# A three-helix minibinder against an ArnR1-like winged helix domain

The starting design was a 93-residue minibinder that laid three helices against its target, an ArnR1-like winged helix-turn-helix domain-containing protein from a Candidatus Bathyarchaeota archaeon.

Target sequence: MYTINISSFISGFLARSFKYRDRTTIVTDILKSISNSPFGKKKTQIMQSANLNYTQANRYIKLLIMNGFILITDTETYKITTKGLRFLQTVEQQKIRTRLM

Starting design: SIPVLLDQLRSVFLKIFFAYGGGNVSPEEDREIKEALRVVLRRLKEENMSEEDRREIRKIIKVFIPDAPEEFVEIAREYFPEEMEEVEEELAQ

Predicted structure:
Amino acid sequence: MYTINISSFISGFLARSFKYRDRTTIVTDILKSISNSPFGKKKTQIMQSANLNYTQANRYIKLLIMNGFILITDTETYKITTKGLRFLQTVEQQKIRTRLM
Amino acid sequence: SIPVLLDQLRSVFLKIFFAYGGGNVSPEEDREIKEALRVVLRRLKEENMSEEDRREIRKIIKVFIPDAPEEFVEIAREYFPEEMEEVEEELAQ
């Protein structure tokens, strides 16, 4: 009988997310940019702040919404969620630990 | 439960997105990620899913497939061939 522990697997993902730097860096840049705006940011503002073209921005935004890291408002701005803030904090803590090692 | 399994599916696909987005994945990591995807998909396939649940699977697949390695696309197709076909038709438009 073989059963992978999905909860443990997912927890390990958070602890190791900085290992996959190219996409993790883009995601954290997006989340940082949005988190600095209490009213959220429009897609074009996200594109400018994270240096993304339209296709990239759409893909990342859809991914972040699907995973509950950001949400879209009635005025078509994007705001960070509590889950998104926790993810951002986790990644930033890993970067600090790695730099101090 | 179906909502938990769907959350697990989203998390596994997010892991795939990060792991295969430019970094090196060891053979052991590759096997673990594939096994995690198969376990979650199998458990979902065993559930008595509503049309709304199947629609949610299509949404998840549609978000992740454009960036997923082909091997993971084929794993998803193995378990949800009809949903995969619909998503691929939508993406082709």

The binder's first helix ran through the middle of the site, with L14, F17 and F18 against a largely hydrophobic surface that included target F13, Y20, L63 and F87. Its second helix covered the target's N-terminal stretch and formed a salt bridge from E29 to target K19. The third lay across target L63 and M66, with nearby D67 pairing with target R59.

All structures and binding effects here are model predictions, and experiments might show something different. Each mutant was built on the best design so far, the incumbent, and compared with it.

## The first helix and its neighbors

The first mutant combined F18Y, G21S and E35R, and the calculation strongly disfavored it. F18 had nestled among target F13, Y20, R23, T24, V27 and F87, while G21 grazed target D22 and R23, and E35 rested on target Y2. The mutant had no reliable pose. A hydroxyl may have been unwelcome in that pocket, but the other replacements could also have been responsible.

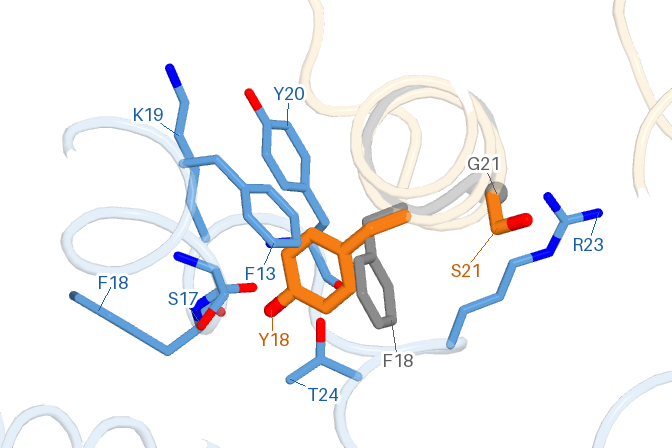
F18Y and G21S overlaid on the earlier pose near target F13, Y20 and R23, with old side chains gray, new ones orange and target residues blue. The close-ups each come from a single predicted structure, whose polar contacts are dashed; the text counts only contacts that most of the models share.

With L14H, V40L and I60H, the predicted effect was strongly negative. L14 had touched target F13, L63, N67 and F69, V40 had met target I6, and I60 had met target M66. No dependable pose remained, perhaps because polar histidines suited these greasy surfaces poorly.

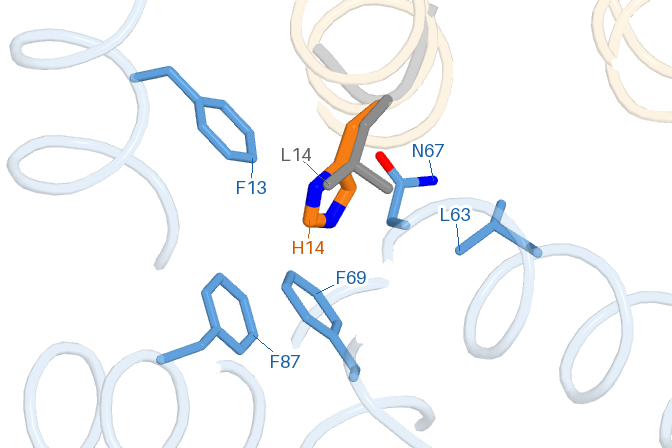
L14H superimposed on the earlier pose among target F13, L63, N67 and F69.

A19Y, Y20E and V39Y together had an essentially neutral predicted effect, and the incumbent stayed. Y19 leaned on target Y20 as alanine had, E20 gave up a faint contact with target R23, and Y39 lost valine's hold on target I4 and I6. Binder E29 also lost its salt bridge and hydrogen bond, suggesting that these were not indispensable.

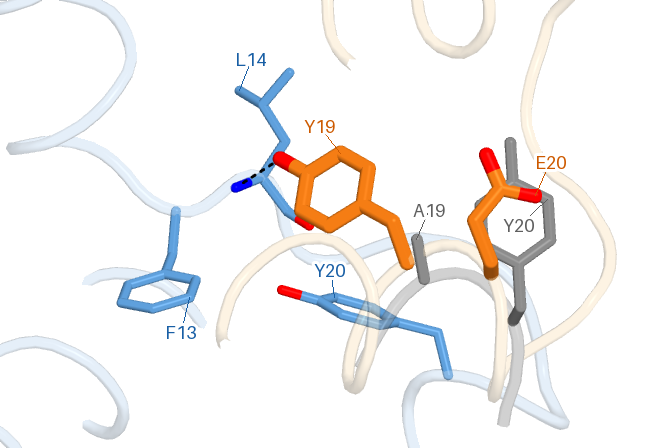
A19Y and Y20E, with target F13, L14 and Y20.

The calculation heavily disfavored L14K, F17D and K59W. F17 had lain against target R23, Y60 and L63, with a backbone hydrogen bond to that arginine, and K59 had rested on target M66. The mutant could not be placed confidently. Putting charges at the hydrophobic positions 14 and 17 was a plausible cause, since burying a charge means stripping away its water.

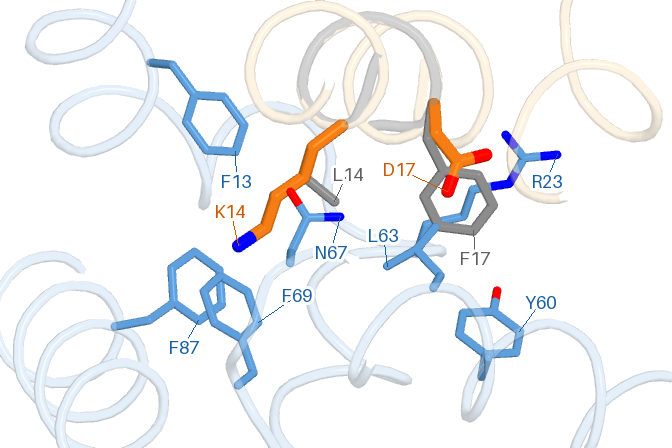
L14K and F17D laid onto the earlier pose near target F13, R23, Y60 and L63.

I2V, L14M and K15H were favored by the calculation, and this mutant became the incumbent. Position 2 had no steady target contact before or after, and M14 kept leucine's partners. H15 retained lysine's packing on target F9, F13 and Y20 and the hydrogen bond to that tyrosine, while also reaching target R16. A ring may have suited this aromatic patch, although no replacement was tested alone.

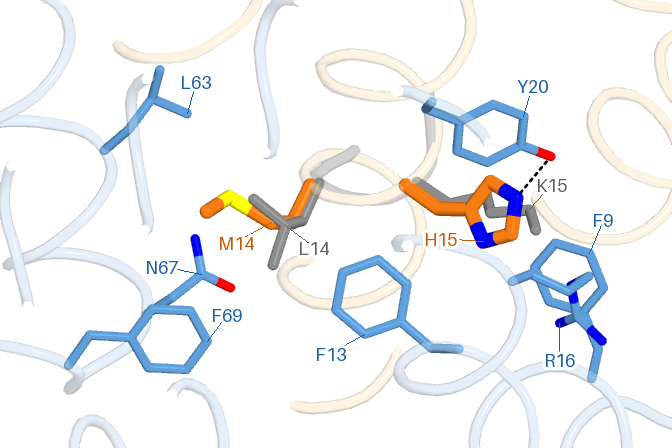
K15H and L14M beside target F9, F13, R16, Y20 and L63.

## Along the second helix

E29D, E32Y and A36I were neither favored nor disfavored, and were not kept. The shorter D29 preserved the salt bridge to target K19 but lost the hydrogen bond to target Y20. Position 32 moved from target I4 to F9, while I36 touched both, where alanine had met only F9.

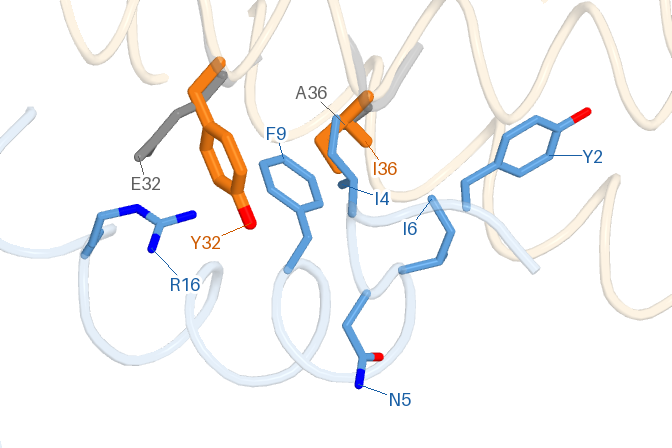
A36I and E32Y near target I4, I6 and F9.

For E29I, V40M and R43E, the predicted effect was negative. Isoleucine could make neither of E29's polar bonds and only brushed target R16. M40 still packed on target I6, and position 43 still skimmed it. Binder Q8 and S11 also left target I10, and H15 left target F9, so the cost may have been spread across the interface.

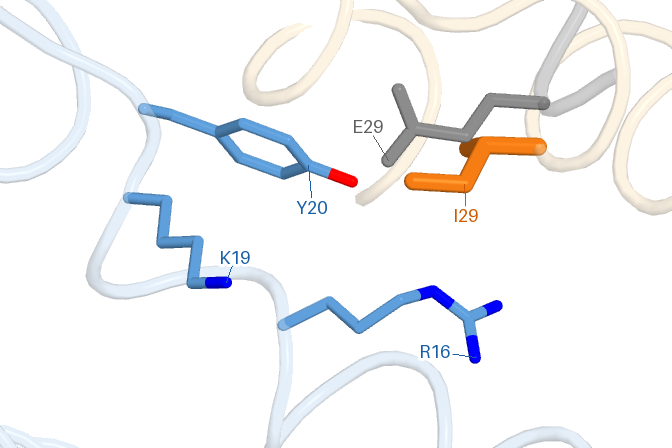
E29I with target R16, K19 and Y20.

## Around the central pocket

F17S, A19L and G21M were strongly disfavored, leaving no trustworthy pose. Serine removed the ring that had covered target R23, Y60 and L63, and methionine added bulk to a loop beside target D22. Either seemed a likelier cause than enlarging A19 against target Y20, since a tyrosine there had been tolerated.

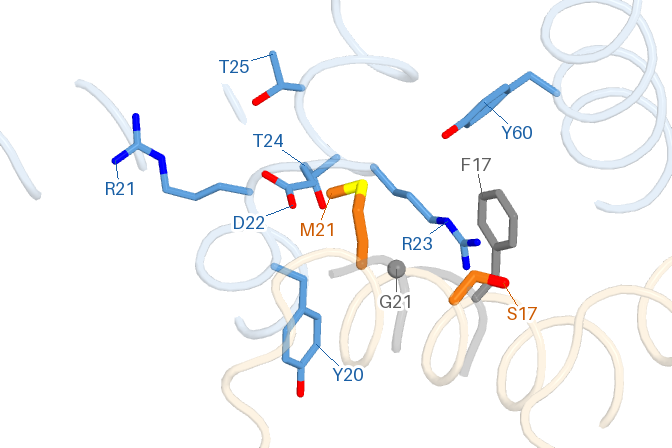
F17S and G21M overlaid on the earlier pose near target D22, R23 and Y60.

I61L alone made little difference to the calculation and was dropped. Neither side chain at this third-helix position made steady contact with the target.

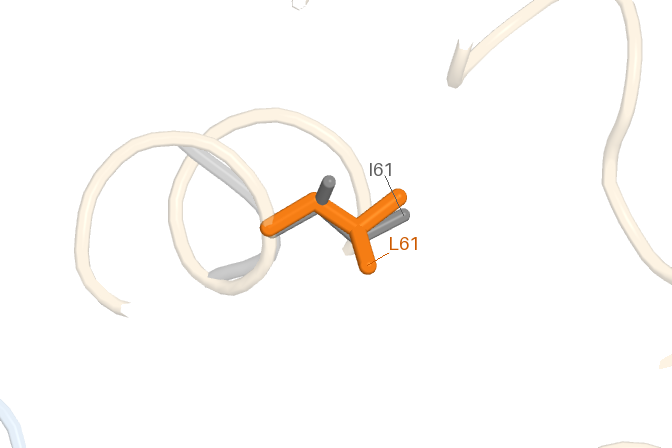
I61L, with no target residue close enough to be drawn.

The predicted effect of F18R was severely negative, and no convincing pose was found. This single replacement put a charge where phenylalanine had met target F13, V27 and F87, close to the positively charged target R23. The pocket apparently needed a nonpolar occupant.

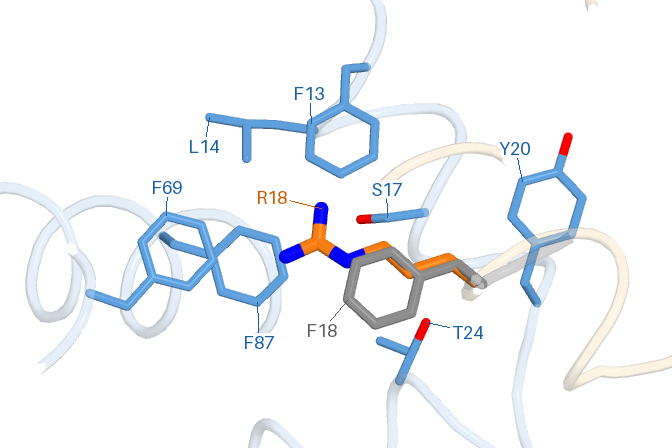
F18R superimposed on the earlier pose among target F13, Y20, T24 and F87.

## The third-helix contact and the pocket beside it

V12I, A19V and V63R drew a strongly negative prediction, again without a reliable pose. V12 had only grazed target F9, A19 had touched target Y20, and V63 had sat on target L63 and M66. Arginine there would have brought bulk and charge near target K62, one possible explanation among these replacements.

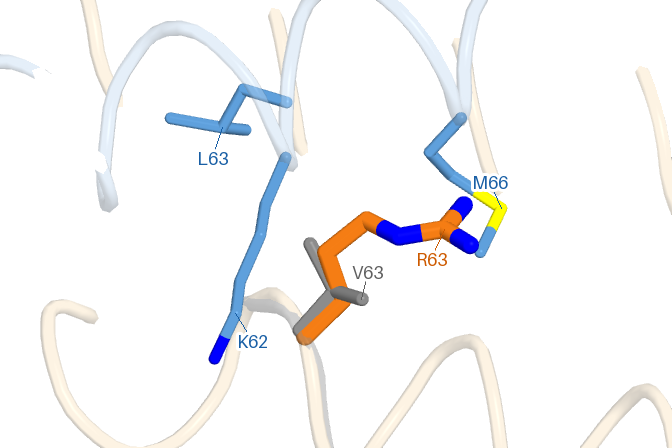
V63R laid onto the earlier pose beside target K62, L63 and M66.

V63M by itself was disfavored by the calculation. Methionine kept valine's partners and added packing on target K62 and a backbone hydrogen bond with target R59, but binder I60 lost target M66. The extra contacts did not help, suggesting that a compact side chain fitted better.

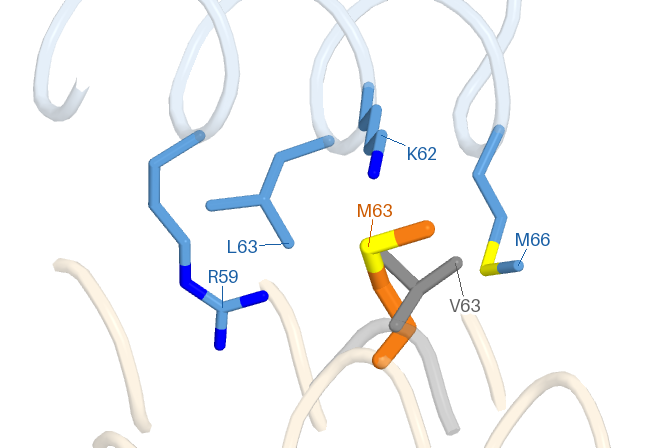
V63M with target R59, K62, L63 and M66.

The calculation strongly favored F18L, which became the new incumbent. Leucine kept target F13, Y20, R23 and F87 but no longer reached T24 or V27. Elsewhere, binder M14 lost target F69 and I60 lost target M66. These losses did not explain the gain, though a smaller, still hydrophobic side chain may have fitted the pocket more comfortably.

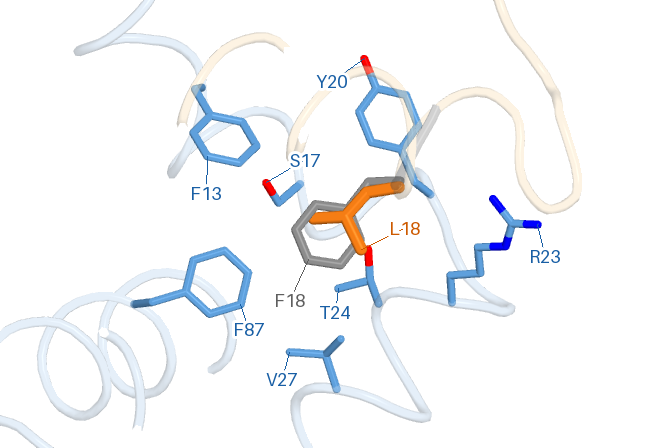
F18L among target F13, Y20, R23, T24, V27 and F87.

## Loop positions and the rim

G22W, E32M and R43F had a large negative predicted effect. W22 packed on target D22, which glycine had hardly touched. Position 32 shifted from target I4 to F13, and F43 took up target I4 in place of arginine's faint contact with I6. Meanwhile binder M14 lost target F13, and Q8 and S11 lost target I10. The new hydrophobic contacts may have displaced the first helix.

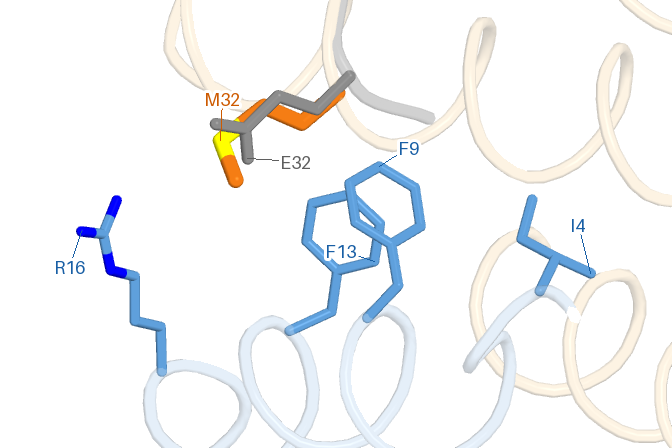
E32M near target I4, F9, F13 and R16.

H15V, G23D and R43K left the prediction about level and were not adopted. V15 kept only target F13, losing histidine's other packing and its hydrogen bond, while K43 fell away from target I6. Unlike glycine, D23 engaged the target, packing on Y20 and hydrogen bonding to the R21 backbone, though near the like-charged D22. Gains and losses may have canceled.

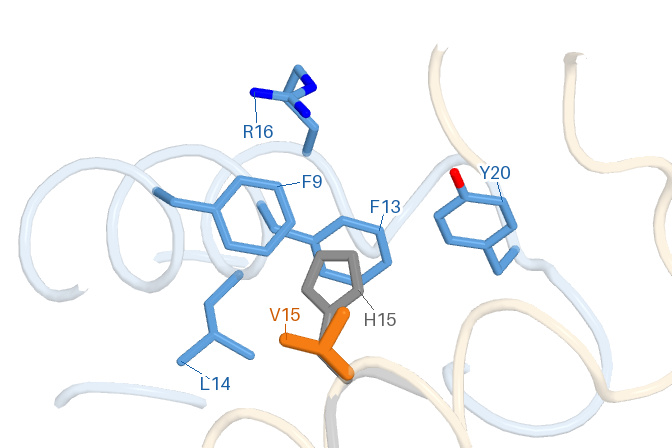
H15V with target F9, F13, R16 and Y20.

D67N was sharply disfavored by the calculation. Asparagine still touched target R59 but could not form aspartate's salt bridge, and binder M14 lost target F13. Since the two side chains are similar in size, the charge was probably what mattered.

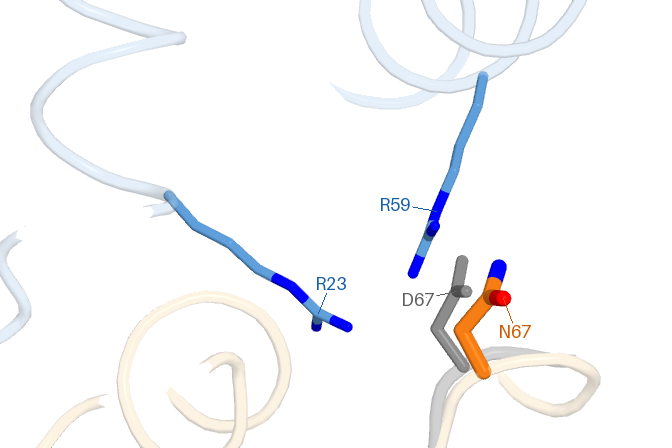
D67N beside target R23 and R59.

The predicted effect of A36H was negligible, so alanine stayed. Histidine lost the contact with target F9. Binder Q8 and S11 left target I10 and H15 lost its hydrogen bond, while I60 regained target M66. The contacts did not make clear why so much rearrangement cost so little.

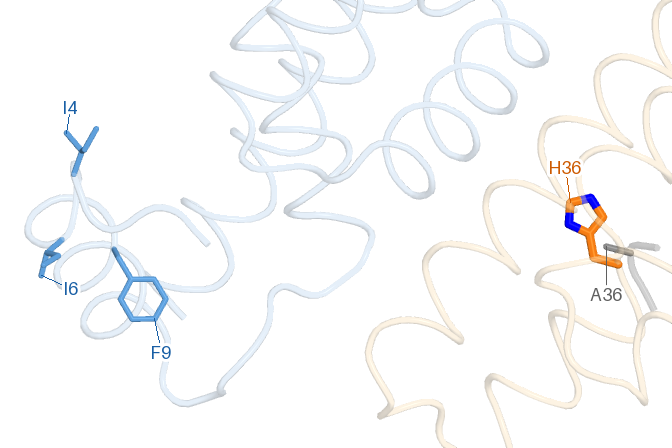
A36H near target I4, I6 and F9.

R10L, G21E and F64M were heavily disfavored, and no pose could be trusted. R10 had rested on target M66, and F64 on target L63 and M66. Thinning that cover could have hurt, as could placing a glutamate near target D22.

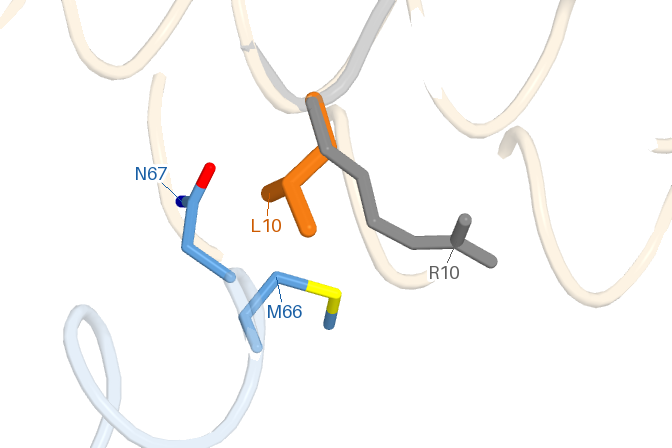
R10L overlaid on the earlier pose beside target M66 and N67.

## What this target wants from a binder

The best design overall carried I2V, L14M, K15H and F18L. The calculation strongly favored it over the start and modelled its interface confidently.

Final design: SVPVLLDQLRSVFMHIFLAYGGGNVSPEEDREIKEALRVVLRRLKEENMSEEDRREIRKIIKVFIPDAPEEFVEIAREYFPEEMEEVEEELAQ

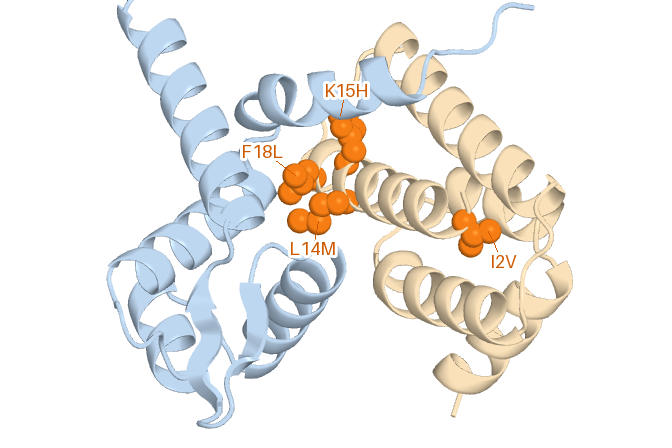
The final complex, with the target pale blue, the binder pale orange and side chains that differ from the start as orange spheres.

The predictions favored a hydrophobic center on the binder's first helix. The clearest preference was at position 18, facing target F13, Y20, R23 and F87, where leucine beat phenylalanine and arginine was strongly disfavored. Methionine or leucine at 14 and phenylalanine at 17 completed this center. Polar or charged replacements there appeared only in strongly disfavored mutants, though always alongside other changes. Histidine at 15 accompanied a gain but did not appear essential.

On the other flank, the predictions favored a compact valine at binder position 63, against target L63 and M66, and a negative charge at 67 to pair with target R59. Every mutant that replaced binder G21 lost its pose, so keeping glycine is prudent, although its role was never isolated. The second helix tolerated more variation, notably at 36, but added bulk there brought no predicted benefit. Overall, the predictions favored a well-fitted nonpolar center and the salt bridge to target R59 over larger side chains that merely touched more of the target.